The starting design was an 81-residue minibinder that laid two helices against beta-phosphoglucomutase from Pyramidobacter. Every structure and binding effect described here was predicted by computation, and none was measured.

Target sequence: MLQAVIFDLDGVLCSTDEYHFRAWSRLAYELHLPFDREKNRRLRGIGRMDALDILLEDSGVAYTAEQKSVLARRKNDYYVEQLHRLTPDDVFPGVTETLQALREQSVKIAVGSSSKNAKIVLDRLQLTPFFDAVADGADNVRSKPMPDVFLCAARKLGVTPALCAVLEDAAAGIEAANRAGMFAVAYGPDAAAHPMANAAVTEHRQIVDLIETWGELPEGKKSQRDEATARAVRRL

Starting binder sequence: MSLEEEFREFKAEYKKFYRLFIESNAIVVAEVDRLAEEGNYEAAERLRTEFNMIAGGFMKALTAIYLEFKREAEEERRRRQ

On the binder's first helix, Y14, Y18 and F21 rested against target residues including L2, F183, T213 and W214. The second helix ran from the target's E175 and N178, past the loop around M196, to the helix bearing L210. Each variant was compared with the parent sequence, meaning the best design up to that point. All substitutions were in the binder.

## Variant 1: Y66T

Following Y66T, the target was predicted to be bound far worse than by the parent sequence. Y66, on the second helix, had lain against target L210 and T213 and hydrogen-bonded to T213. Threonine only grazed T213, probably because it is too short to cover this surface.

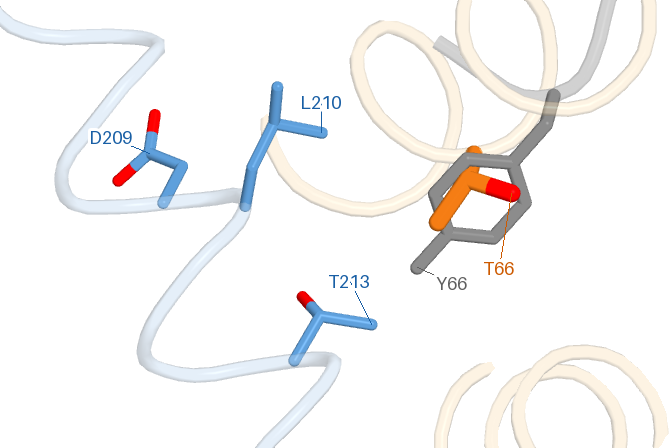
Y66T beside target D209, L210 and T213, with the old side chain gray, the new one orange and target residues blue. These views use one predicted model apiece and draw its polar contacts as dashes; the text counts only contacts that most of the models share.

## Variant 2: R48D

Introduced into this binder, R48D was a large setback for predicted binding. The second-helix arginine had formed a salt bridge with target E175 and a hydrogen bond with N178. Aspartate, which E175 would be expected to repel, paired instead with target R225 and R234 in a shifted pose.

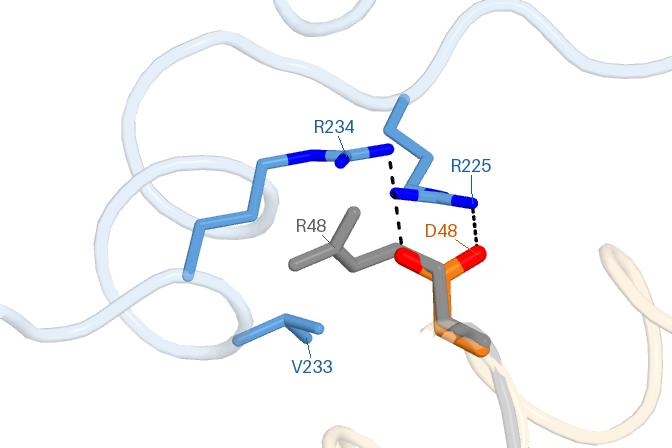
R48D with target R225, V233 and R234, the old binder laid onto the new pose.

## Variant 3: E45M

In the presence of E45M, modelled binding appeared greatly diminished. E45 had sat near the like-charged target E175, so removing its charge might have seemed helpful. But methionine found no steady contact, and binder R48, one turn away, lost its bonds to E175 and N178.

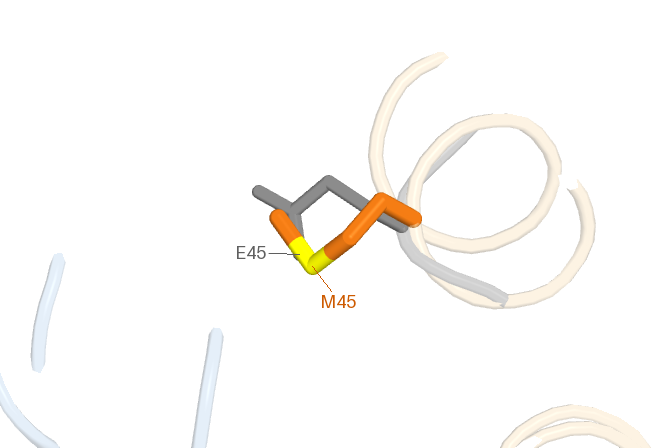
E45M, the old binder laid onto the new pose, with no target residue close enough to draw.

## Variant 4: N52K

When N52K was introduced, the predicted verdict was impairment. N52, midway along the second helix, had hydrogen-bonded to target N178 and N198. Lysine kept the N198 bond and reached the backbone of M182, but both it and binder R48 lost their bonds to N178. A short amide seemed to fit this polar network better.

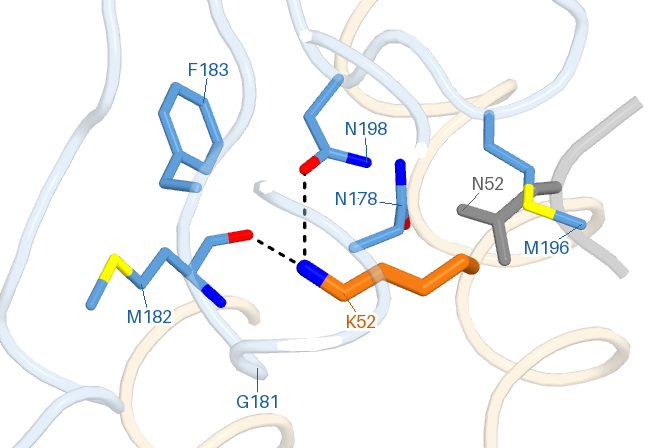
N52K among target N178, M182 and N198.

## Variant 5: E45V

The E45V form was predicted to grip the target far less tightly. Valine, like methionine, made no steady contact, and the bridge between binder R48 and target E175 again disappeared. The glutamate may have helped hold R48 in position.

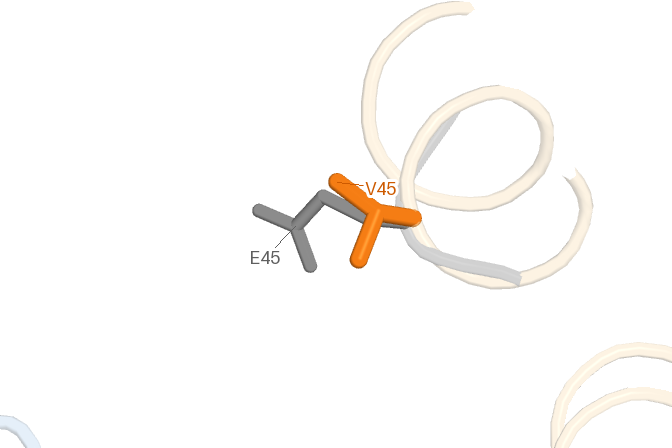
E45V, the old binder laid onto the new pose, with no target residue within drawing range.

## Variant 6: V29A and E45Q

The V29A and E45Q mutant was classed as strongly affinity-reducing in the prediction. V29, on the first helix, had brushed target G181, and neither new residue made steady contact. Glutamine has glutamate's shape without its charge, and R48 once more lost E175. That suggested a role for the charge, although V29A may have contributed.

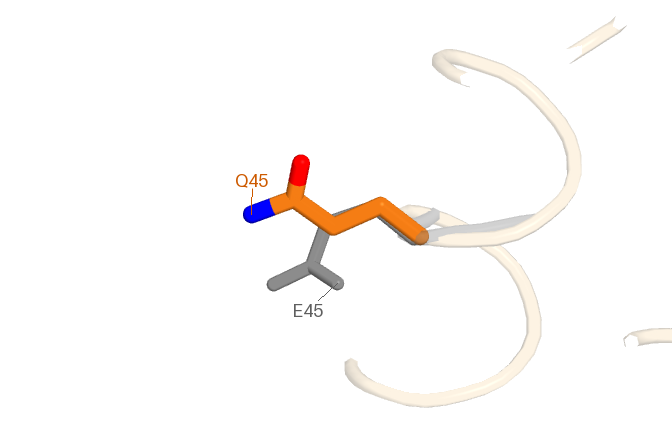
E45Q, the old binder laid onto the new pose, with no target residue near enough to show.

## Variant 7: Y18E and K60Q

Following Y18E and K60Q, computed binding was far worse, and no reliable pose emerged. Binder Y18 had rested on target L2 and W214, an unwelcoming place for a charge. K60 had lain along target A197 to A200 and hydrogen-bonded to the backbone of A192 and H194. Either substitution could have been responsible.

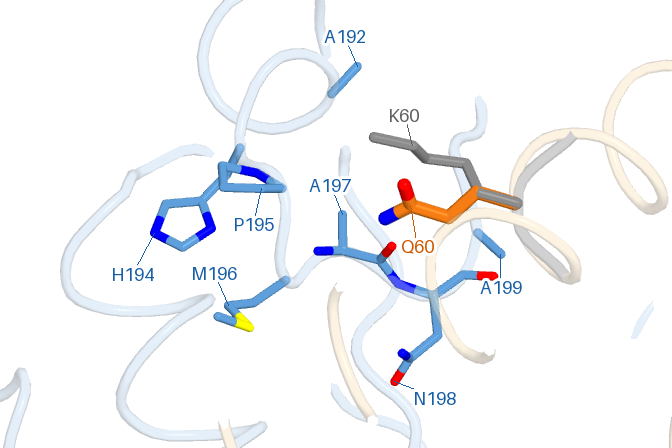
K60Q near target A192, H194 and N198, the variant laid onto the earlier pose.

## Variant 8: Y14A and N52Y

Together, Y14A and N52Y were a setback for predicted binding. Alanine gave up the first-helix tyrosine's contact with target T213 and only skimmed W214. Y52 leaned on target N178 and M196 but made neither of asparagine's hydrogen bonds. The two losses could not be separated.

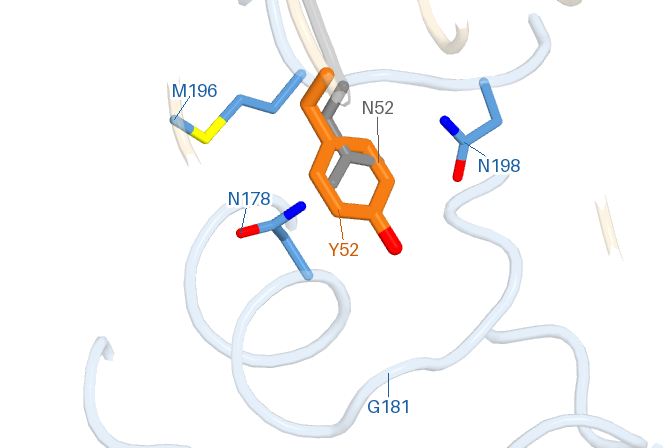
N52Y beside target N178, M196 and N198.

## Variant 9: G56L

With G56L present, modelled binding appeared greatly diminished, and the binder could not be placed with confidence. G56 lay where the second helix passed target A197 and N198, just touching them. There was probably no room for leucine's branched side chain.

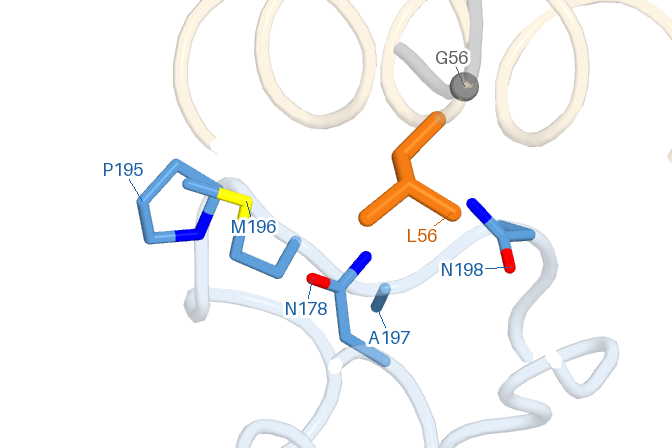
G56L near target M196, A197 and N198, the variant laid onto the earlier pose.

## Variant 10: K70H

For K70H, the predicted verdict was improvement. Lysine, late in the second helix, had simply rested against target D209. Histidine kept that contact and added a hydrogen bond, perhaps because its compact ring held a donor more steadily near the carboxylate. This variant became the parent sequence.

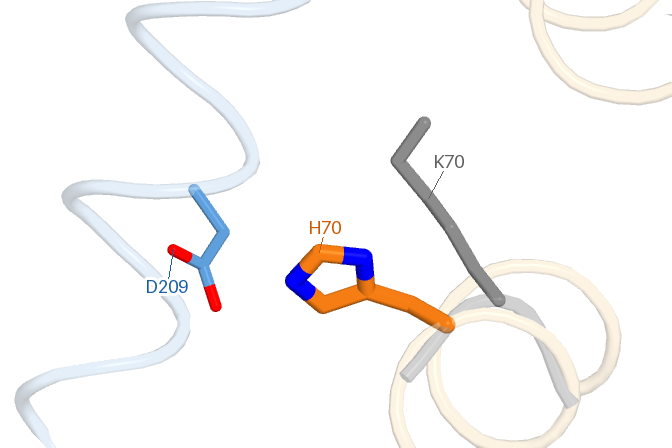
K70H beside target D209.

## Variant 11: G57R

The G57R form was predicted to hold the target less tightly. Binder G57 had grazed target A197, and arginine made only glancing contact with P195 and A197. The contacts did not explain the decline.

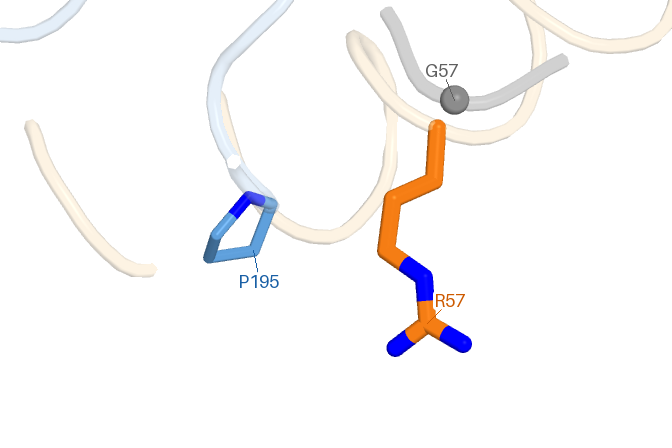
G57R near target P195.

## Variant 12: Y18F and A30G

The Y18F and A30G mutant was predicted to be affinity-enhancing. In the parent sequence, Y18 touched target F183 and W214. Phenylalanine kept both and also reached L2, so shedding the hydroxyl plausibly suited this hydrophobic patch. Binder position 30 made no steady contact before or after, but its effect was not isolated. Both substitutions were carried forward.

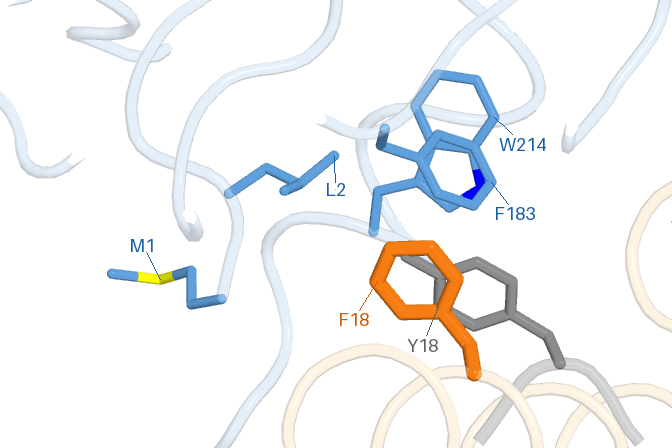
Y18F among target M1, L2, F183 and W214.

## Variant 13: Y66Q

Following Y66Q, the target was expected to be bound far worse, and no dependable pose was found. The tyrosine had contacted target L210 and hydrogen-bonded to T213. Glutamine, like threonine, can form hydrogen bonds, so the likelier loss in both cases was the broad aromatic ring.

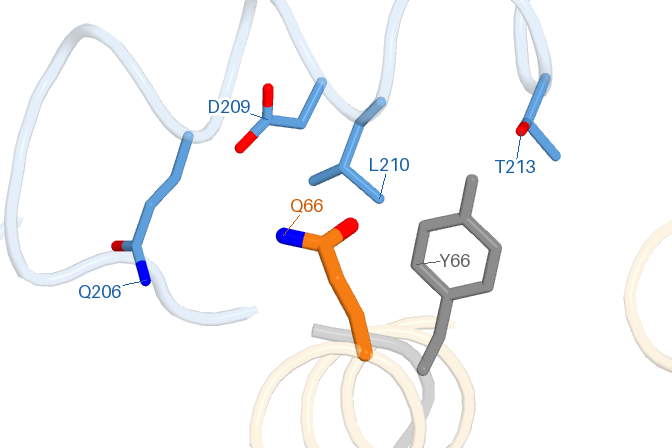
Y66Q near target D209, L210 and T213, the variant laid onto the earlier pose.

## Variant 14: F18A and M53R

Introduced together, F18A and M53R set predicted binding back. Alanine retained target W214 but lost L2 and F183. On the second helix, M53 had rested on target M196, whereas arginine found no steady partner. Both removed hydrophobic contact, and either could have mattered.

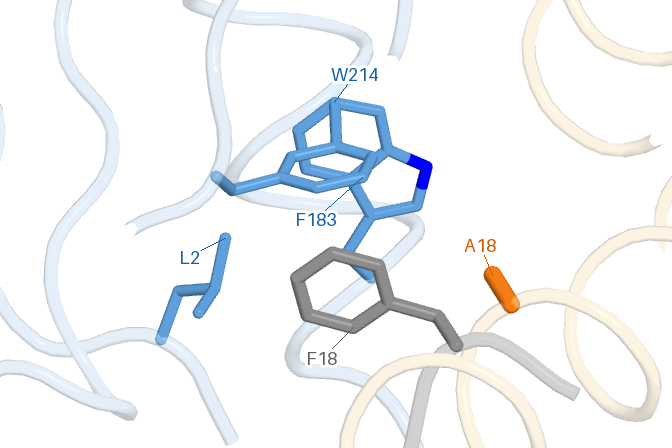
F18A beside target L2, F183 and W214.

## Variant 15: I22L and L67P

In the presence of I22L and L67P, modelled binding appeared much weaker, with no trustworthy pose. Binder I22 had touched target F183, and L67 had lain against Q206 and L210. Proline disrupts helical hydrogen bonding, making L67P the likelier cause, although neither substitution was tried alone.

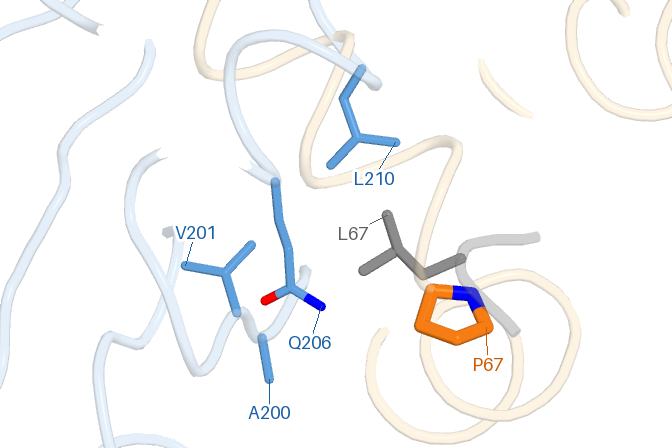
L67P near target Q206 and L210, the variant laid onto the earlier pose.

## Variant 16: L20K and E31A

With L20K and E31A, the predicted verdict was essentially no change. Neither first-helix position had steady contact with the target before or after, which probably explained the tolerance. The parent sequence was retained.

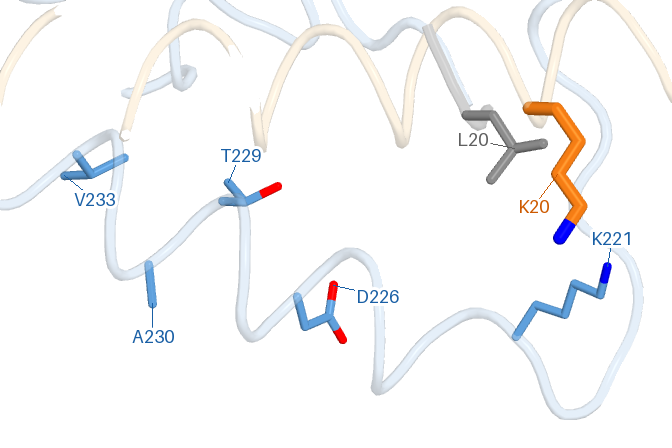
L20K with target K221, D226, T229, A230 and V233.

## Variant 17: S24D and T63Y

The form carrying S24D and T63Y gripped the target less tightly in the model. Binder position 24 stayed clear of the target. Y63 kept threonine's contacts with target A199 and L210 and added a hydrogen bond to the Q206 backbone. However, binder Y66 lost L210 and R48 lost its bridge to E175. The larger ring may have crowded Y66, though S24D could not be excluded.

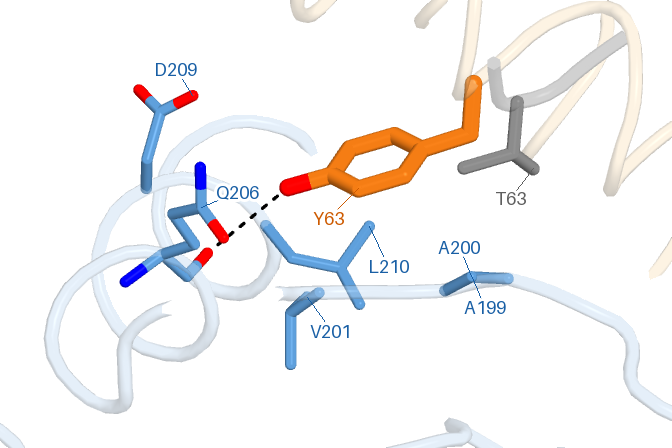
T63Y among target A199, Q206 and L210.

## Variant 18: M53L

M53L was classed as affinity-enhancing in the prediction. Methionine had touched only target M196, while leucine covered both P195 and M196, suggesting that its branched shape fitted this nonpolar loop better. Binder Y66 exchanged its hydrogen bond to T213 for packing contact. The substitution was kept.

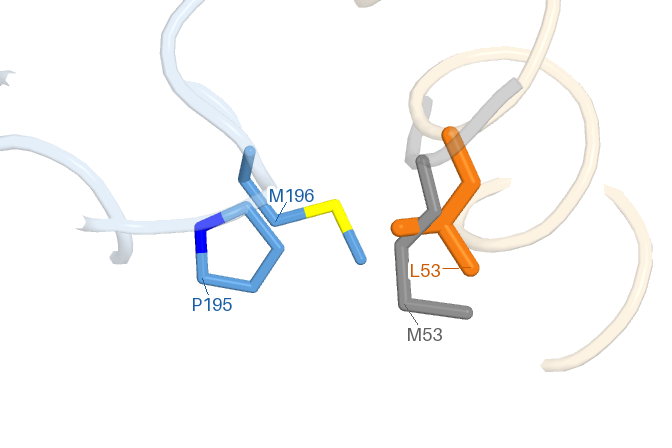
M53L beside target P195 and M196.

## What the target wants from a binder

The best design overall carried Y18F, A30G, M53L and K70H. It had a confidently modelled interface and was predicted to bind far better than the starting design.

Final binder sequence: MSLEEEFREFKAEYKKFFRLFIESNAIVVGEVDRLAEEGNYEAAERLRTEFNLIAGGFMKALTAIYLEFHREAEEERRRRQ

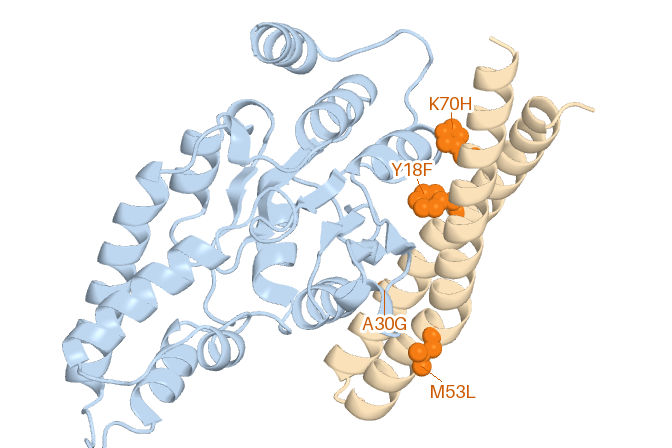
The final complex, with the target pale blue, the binder pale orange and side chains that differ from the start as orange spheres.

The predictions favored hydrophobic binder side chains in three places: phenylalanine at 18, alongside F21 and I22, on the target's L2, F183 and W214 patch; leucine at 53 on P195 and M196; and an aromatic ring at 66, with L67 beside it, over L210.

The favored polar residues were asparagine at 52 between target N178 and N198, histidine at 70 against D209, and arginine at 48 near N178. Glutamate was preferred at 45, although its role remained uncertain, since the R48 bridge to E175 was absent from the final model. Binder Y14, K60 and T63 also lay in the interface, but were only changed in paired substitutions.

The predictions argued against bulk in place of the glycines at 56 and 57, a negative charge at 48, smaller polar residues at 66 and, less certainly, charges on the hydrophobic patches or proline in the second helix. An added hydrogen bond was no guarantee of better predicted binding when neighboring contacts were lost.